Nanobody variants against an endoplasmic reticulum aminopeptidase 1-like protein

The binder covered a mostly helical surface near the start of the target sequence, where two helical stretches and the short loop between them presented valine, leucine and phenylalanine side chains alongside polar and charged ones. The target was an endoplasmic reticulum aminopeptidase 1-like protein from Euteleosteomorpha, possibly a single domain of it, and the binder was a 120-residue nanobody (VHH). All structures and binding effects described here were computed, and none was measured.

Target sequence: MKTQDLPDVVVSVSKNPHGYQLAWDFLRANWHTMIKKFDLGSSTISYLVTGVTNQYSTREMLDEVRSFFGSLTEETGSEMRCILQAYETIEDNIRWMDKNLPLLQAWLDKRNRRVSHEDL

Starting binder sequence: DVQLVESGGGLVQPGGSLRLSCAASGDTSNILIMGWYRQAPGKQRELVATIFDEEFINYADSVKGRFTISRDNAKNTVYLQMNSLRPEDTAVYYCNAWTRRRSGLLDDYWGQGTLVTVSS

Predicted starting complex, target first:
């Protein structure tokens, strides 16, 4: 596997629900190596950050992402636009879940009762 | 489909060493990532080590400096050398592989696990 292919592989892993943690762990462990190989401001690094994190929707995941990138210096990426946008995307996902998850649960509960009644 | 078979688990004293092996068979030409996870009784499965290639290897913090992952691509086999074993390393160790399907999507495959017990 060539180094140029690695970002696509990592992002593809993150699209599988079983792969979210693996992709995040890879990004953390190899961040400094990758920004040297692809340059900090590259579209490749932006693609990697966005692809790995944009599906997160819990406070715990947001805290972990903020903790890692917040530990970086300005020279190693702490204030990159794609990272700041990732925080906002995860925050938006959390707000959507907070607003809509109770409604979805209530709908599923009604559907389950209706299905059971009709099966009689 | 890929089949993964772990071997090398057993009972060992604290401070001892074990070497785990995981042989892949079946459709092995598209294996991109191999790794080891572990699950102790009553705990969630956790990452131990993953290998994307020789340059990109990840370890859990709890095993850095004690465990070494390696891969023999000609044999489609991944190894975990575990040194300086501690009672907290006791777990079922699972081999994992990520493969690319013809569609380009990535899937994960898991072995059935091998038990490692570190006890006096």
């Amino acid at each position: 596997m060539k180094t140029q292919d690695l970002p696509d592989v990592v992002v593809s892993v993150s699209k599988n629900p079983h792969g979210y943690q693996l992709a995040w762990d890879f990004l953390r462990a190899n961040w400094h190596t990758m920004i040297k190989k692809f340059d900090l401001g590259s579209s490749t690094i932006s693609y990697l950050v966005t692809g790995v994190t944009n599906q997160y929707s819990t406070r715990e995941m947001l805290d972990e992402v903020r903790s890692f990138f917040g530990s970086l210096t300005e020279e190693t990426g702490s204030e990159m636009r794609c990272i700041l946008q990732a925080y906002e995307t995860i925050e938006d996902n959390i707000r959507w879940m907070d607003k809509n998850l109770p409604l979805l649960q209530a709908w599923l509960d009604k559907r389950n009762r209706r299905v059971s009644h009709e099966d009689l | 489909d890929v089949q993964l078979v772990e071997s090398g688990g057993g009972l060992v004293q604290p401070g001892g060493s074990l070497r785990l092996s995981c042989a892949a068979s079946g459709d092995t030409s598209n294996i991109l990532i191999m790794g080891w996870y572990r699950q102790a009784p009553g705990k969630q499965r956790e990452l131990v080590a993953t290998i994307f290639d020789e340059e990109f290897i990840n370890y859990a913090d709890s095993v850095k400096g004690r465990f070494t992952i390696s891969r023999d691509n000609a044999k489609n086999t991944v190894y975990l050398q575990m040194n300086s074993l501690r009672p907290e390393d006791t777990a079922v160790y699972y081999c994992n592989a990520w493969t690319r399907r013809r569609s380009g999507l990535l899937d994960d495959y898991w072995g059935q696990g091998t038990l490692v017990t570190v006890s006096s």

Residues were numbered sequentially along each chain, with no antibody numbering scheme. In the starting model, the binder's CDR1 loop met target V9, CDR2 spread over the helices from target M1 to K37, and CDR3 lay against the region from target S12 to L22. Every replacement was in the binder, and each variant was built on and compared with the current lead, initially the starting design.

1. F52I replaced a CDR2 phenylalanine that packed against target M1, L6 and F26. Introduced into the current lead, it produced a predicted loss in binding and was not kept. The variant could not be placed on the target with confidence, so its contacts were unknown. A shorter, branched side chain probably could not fill the space that the flat ring had occupied.

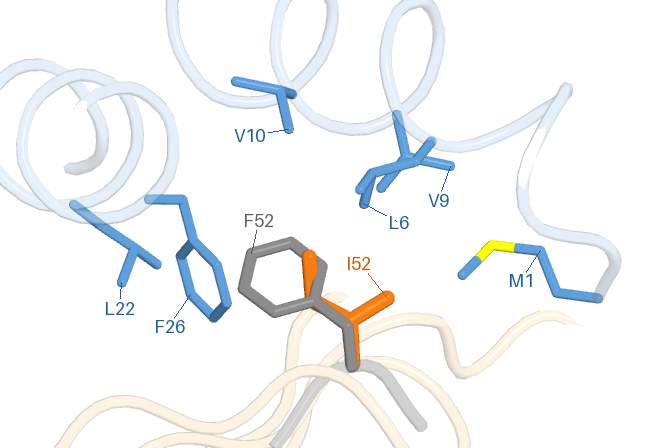
F52I beside target L6, V9, V10, L22 and F26, with the old side chain in gray, the new one in orange and target residues in blue. These views use one predicted model apiece and draw its polar contacts as dashes; the text goes by what most predictions agree on, which may be fewer bonds.

2. F52I was combined with I57T in CDR2 and W98Y in CDR3. Binder F52 lay against target M1, L6 and F26, I57 had no steady contact, and W98 touched target V13, N16, H18, G19 and L22. This variant had much lower predicted affinity than the current lead and was dropped. No reliable pose emerged. The loss exceeded that of F52I alone, suggesting a further cost from one or both of the other replacements.

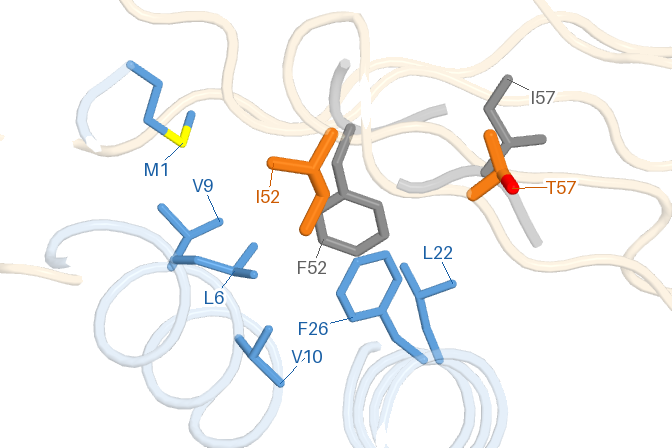
F52I and I57T, with target M1, L6, V9, V10, L22 and F26.

3. I57T was made alone, at a CDR2 position with no steady hold on the target. Once it was made, the binder was expected to grip about as tightly as before, and the lead was unchanged. The threonine only grazed target N30, which apparently added too little to matter.

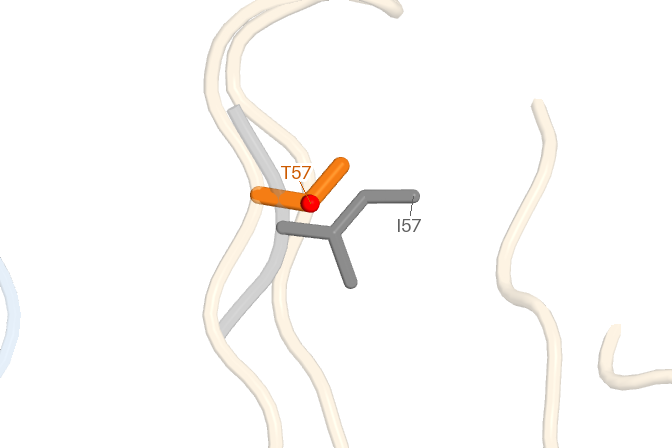
I57T, with no target residue near enough to be drawn.

4. W98F shrank the CDR3 tryptophan that spanned target V13, N16, H18, G19 and L22. For predicted binding, it was very harmful and was discarded. The modelled complex was too uncertain to give contacts. Phenylalanine kept the aromatic character, but its single ring was probably too small to cover both the target loop and the helices flanking it.

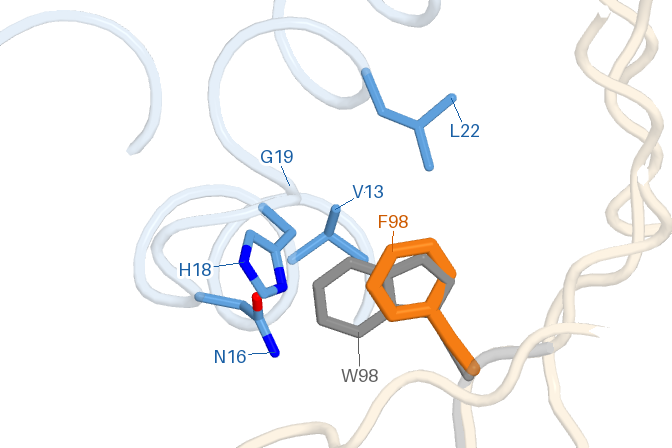
W98F, with target V13, N16, H18, G19 and L22.

5. D53L replaced a CDR2 aspartate that just brushed target M1. With it present, the binder's predicted hold tightened greatly, and this variant became the current lead. The leucine packed against target D5, L6 and V9. It likely helped by covering nonpolar helix surface and by removing a negative charge near the acidic target D5. The gain came even though binder T50 drew back from target L22, F52 left target M1, and E55 lost its salt bridge to target K37.

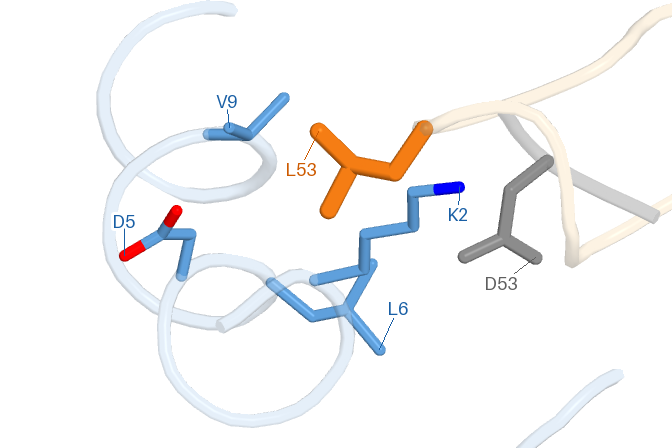
D53L, with the old binder laid onto the new pose and target K2, D5, L6 and V9 drawn.

6. I33M in CDR1 was combined with T50F and F52I in CDR2. In the lead, binder I33 rested on target V9, T50 skimmed target L22, and F52 sat against target L6, V10, L22 and F26. Together, the replacements produced a large predicted loss in binding and were not kept. Binder M33 reached target V9, V13 and L22, F50 packed on target L22, L106 met target V13, and the E55 salt bridge returned. However, I52 retained only target F26. That thinner packing may have outweighed the additions, although no single replacement could be blamed.

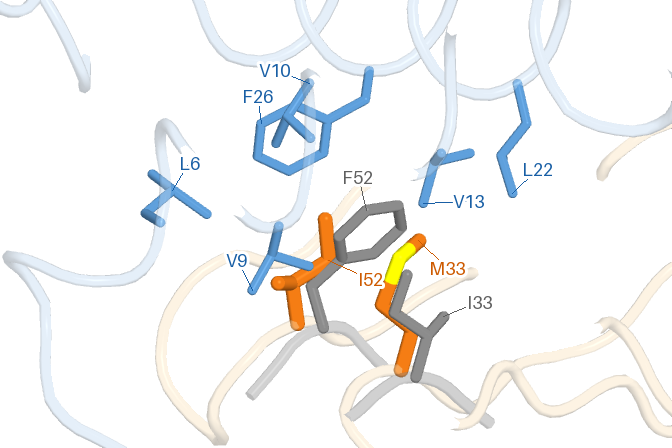
F52I and I33M, with target L6, V9, V10, V13, L22 and F26.

7. I33M was made alone, changing the CDR1 residue that rested on target V9. Its predicted affinity was far lower than that of the current lead, which stayed in place. There was no dependable pose to inspect. The compact, branched isoleucine may have fitted this spot, or supported the neighbouring loops, better than a long and flexible methionine. This replacement could therefore have contributed to the loss in variant 6.

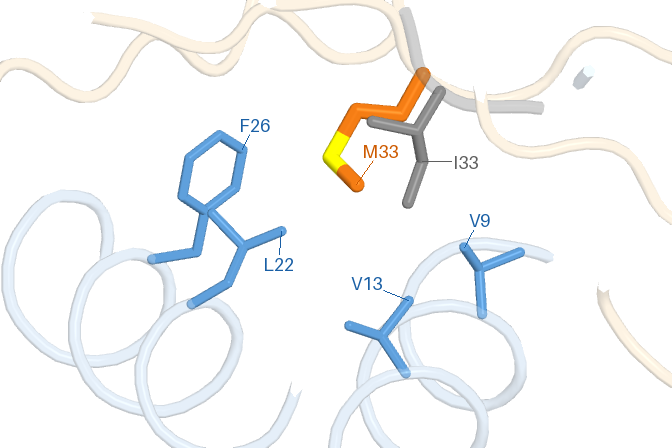
I33M, with target V9, V13, L22 and F26.

8. L53R and F56M in CDR2 were combined with G104L in CDR3. Binder L53 covered target D5, L6 and V9, F56 lay against target L6, F26 and K37, and G104 lightly touched target S12. Once these were made, the binder was expected to grip far more loosely, and the variant was set aside. Its position on the target was uncertain. A charge on nonpolar surface, the loss of an aromatic ring and the stiffening of a loop were all plausible costs, but they could not be separated.

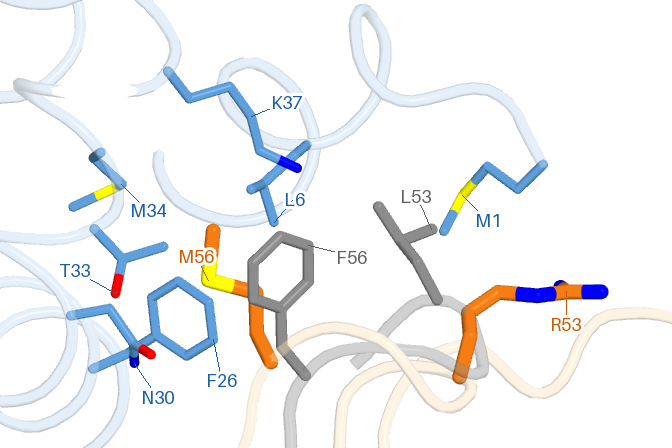
F56M and L53R, with target M1, L6, F26, N30, T33, M34 and K37.

9. W98Y was made alone, where the tryptophan still contacted target V13, N16, H18, G19 and L22. It was predicted to be very harmful to binding and was not carried forward. Again no trustworthy pose was found. Tyrosine fared as poorly as phenylalanine had, which suggested that the site needed the broad double ring of tryptophan and that a hydroxyl was no substitute.

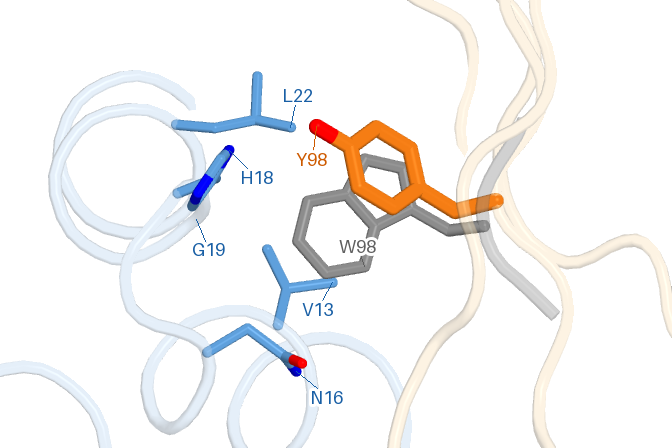
W98Y, with target V13, N16, H18, G19 and L22.

10. I57T was tried again, now on the lead carrying D53L, where the isoleucine still had no steady contact. With it present, the predicted hold loosened, and the lead was retained. As in variant 3, the threonine only grazed target N30. The contacts did not explain why a previously neutral replacement carried a cost here.

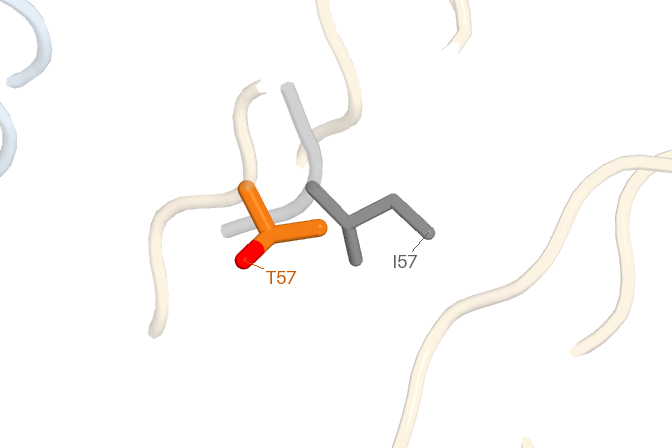
I57T, with no target residue within drawing range.

11. L106N replaced a CDR3 leucine that packed on target S12 and made a backbone hydrogen bond to target N16. Introduced into the current lead, it produced a large predicted loss and was dropped. The backbone bond survived, but the packing on target S12 disappeared, as did both the hydrogen bond and the packing between binder D108 and target H18. A restored E55 salt bridge and a contact between binder F56 and target N30 did not compensate. The leucine probably helped seat this part of CDR3 in a way that the polar asparagine could not.

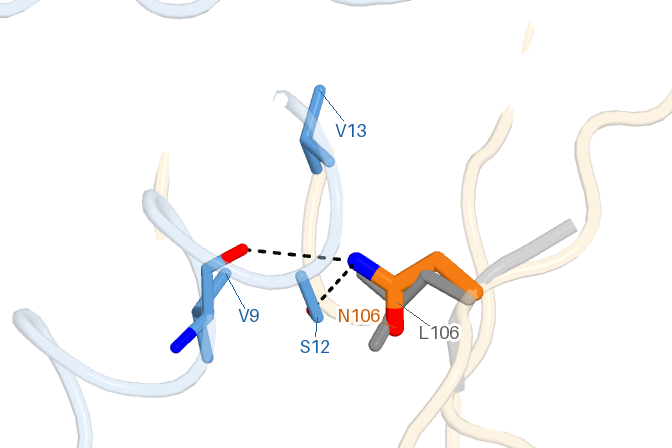
L106N, with target V9, S12 and V13.

12. D108E lengthened the CDR3 aspartate that hydrogen-bonded to target H18 and packed against it. The variant had much lower predicted affinity than the current lead and was discarded. The glutamate made only slight contact with target H18, and binder W98 lost target V13 while L106 picked it up. Since the charge was unchanged, the extra methylene probably put the carboxylate out of position for the histidine.

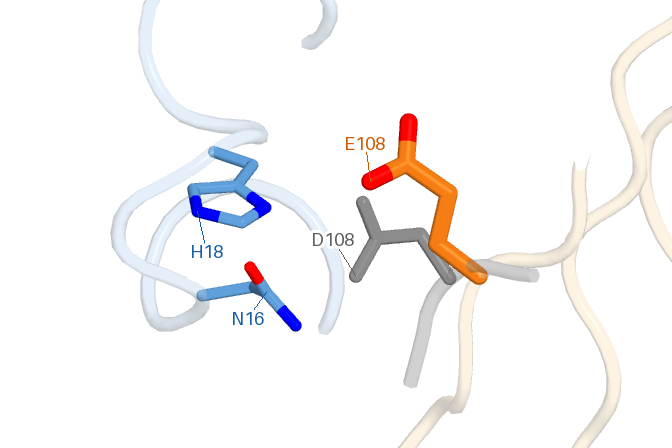
D108E, with target N16 and H18.

13. T50F, I57T and N58L were made together in CDR2. Binder T50 skimmed target L22, I57 had no steady partner, and N58 hydrogen-bonded to target N30. Once they were made, the binder was expected to grip more tightly, and this variant became the current lead, retaining D53L. Binder F50 packed on target L22, L58 lay against target D25 and F26, and the E55 salt bridge to target K37 returned. Target N30 now hydrogen-bonded to the backbone of binder T57. The set appeared to add nonpolar packing while keeping a partner for that asparagine, but the gain could not be assigned to one replacement.

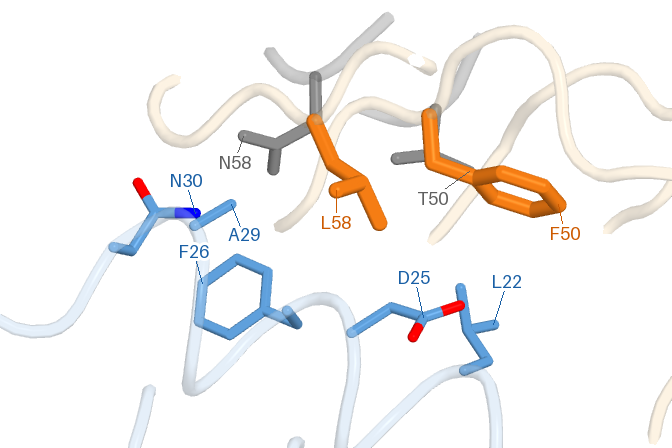
N58L and T50F, with target L22, D25, F26, A29 and N30.

14. L105F enlarged a CDR3 residue that had no steady contact with the target. For predicted binding, it was inconsequential, and the lead kept its leucine. The phenylalanine found no lasting partner either, so the extra nonpolar surface presumably went unused.

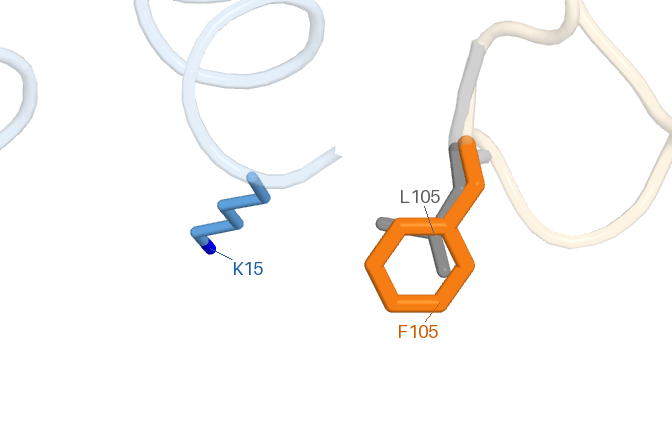
L105F, with target K15.

15. F50A removed the CDR2 ring that packed on target L22. With it present, the predicted hold stayed about the same, and the lead kept F50. The alanine scarcely reached target L22, while binder F56 gained a contact with target T3. The ring thus seemed dispensable, which pointed to N58L, alone or with I57T, as the likelier source of the gain in variant 13.

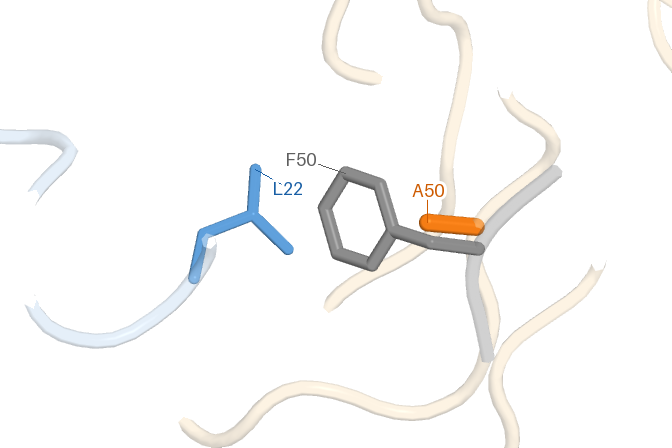
F50A, with target L22.

16. F52Q put a polar amide in place of the CDR2 ring, which now lay against target V10, L22 and F26. Introduced into the current lead, it produced a large predicted loss and was not kept. The glutamine touched target L6, V9 and F26. Binder I33 and F50 also reached target F26, and R100 hydrogen-bonded to target S12, but D108 lost its hold on target H18. Burying an amide among nonpolar residues was probably costly. Together with F52I, this suggested that both ring shape and hydrophobicity mattered here.

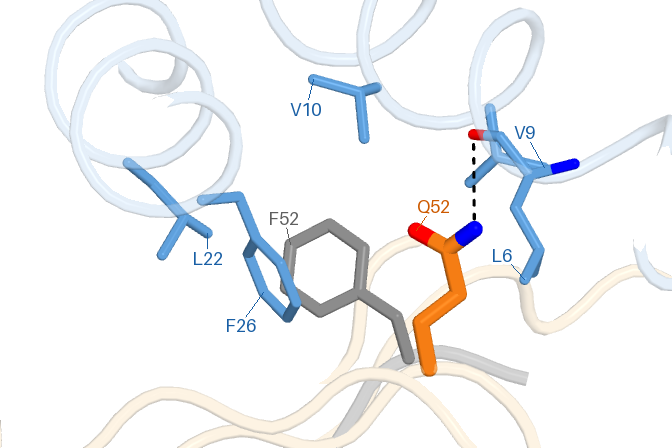
F52Q, with target L6, V9, V10, L22 and F26.

17. L58Y replaced the CDR2 leucine lying against target D25 and F26. The variant had lower predicted affinity than the current lead and was set aside. The tyrosine kept target D25 but lost target F26, and new contacts from binder L47 to target L22 and from F56 to target T3 did not make up the difference. Leucine probably fitted against the target's phenylalanine better than the larger, rigid ring did.

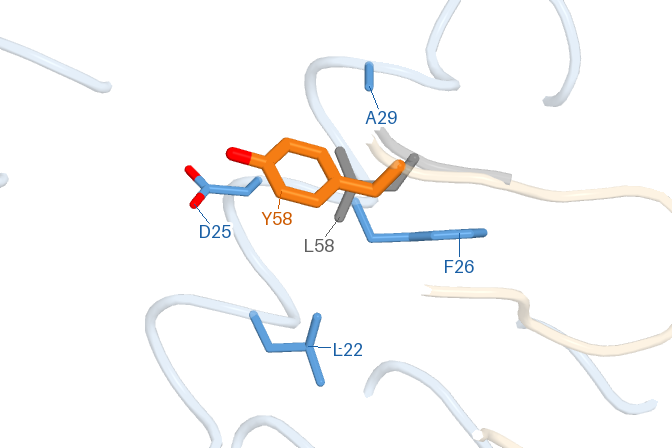
L58Y, with target L22, D25, F26 and A29.

18. L32F in CDR1, E54L in CDR2 and G104L in CDR3 were combined. Binder L32 packed on target V9, E54 had no steady contact, and G104 brushed target S12. Once these were made, the binder was expected to grip more loosely, and the lead was unchanged. Binder F32 reached target M1 as well as V9, whereas neither new leucine engaged the target. Binder F56 gained target M34 and L106 gained target S12 and V13, but D108 stopped packing on target H18. That weakened contact may have contributed, though the individual effects were unresolved.

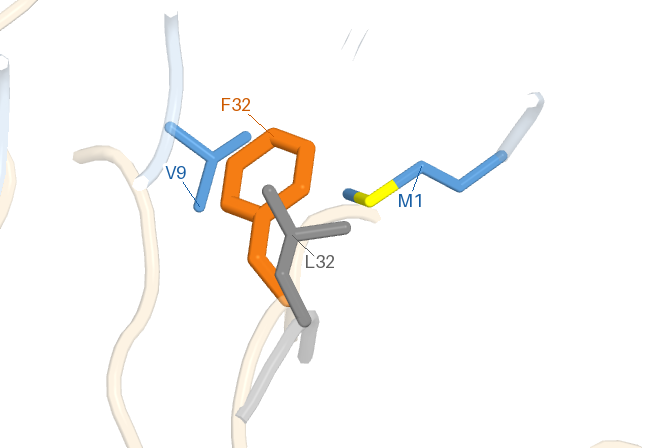
L32F, with target M1 and V9.

The best design overall was variant 13, which differed from the start by T50F, D53L, I57T and N58L, all in CDR2. Its predicted binding was far better than that of the starting design, and its interface was modelled with moderate confidence.

Final binder sequence: DVQLVESGGGLVQPGGSLRLSCAASGDTSNILIMGWYRQAPGKQRELVAFIFLEEFTLYADSVKGRFTISRDNAKNTVYLQMNSLRPEDTAVYYCNAWTRRRSGLLDDYWGQGTLVTVSS

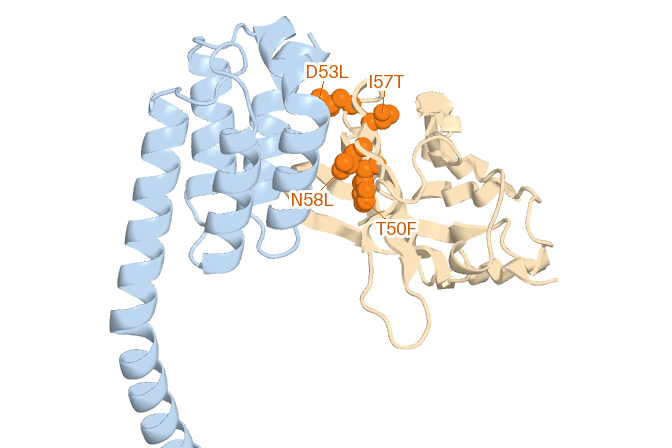
The whole final complex, with the target in pale blue, the binder in pale orange and the side chains that differ from the start as orange spheres.

On the target's helices, the predictions favored well-fitted nonpolar side chains. These were phenylalanine at binder position 52 against target V10, L22 and F26, leucine at 53 against target L6 and V9, isoleucine at 33 against target V9, and leucine at 58 against target D25 and F26. Binder L32 and F56 also packed on this surface but were never replaced alone. At the target loop, the predictions favored tryptophan at binder position 98, leucine at 106 with its backbone bonded to target N16, and the short carboxylate of aspartate at 108 for target H18.

Binder positions 50 and 105 tolerated changes in size, threonine at 57 gave no predicted benefit by itself, and the E55 salt bridge came and went without tracking the outcome. The predictions argued against single rings at 98, polar side chains at 52 and 106, isoleucine at 52, and longer or bulkier residues at 33, 58 and 108. They also gave little reason to add hydrophobic bulk where it did not reach the target, or to accept new contacts at the expense of the hold on target H18.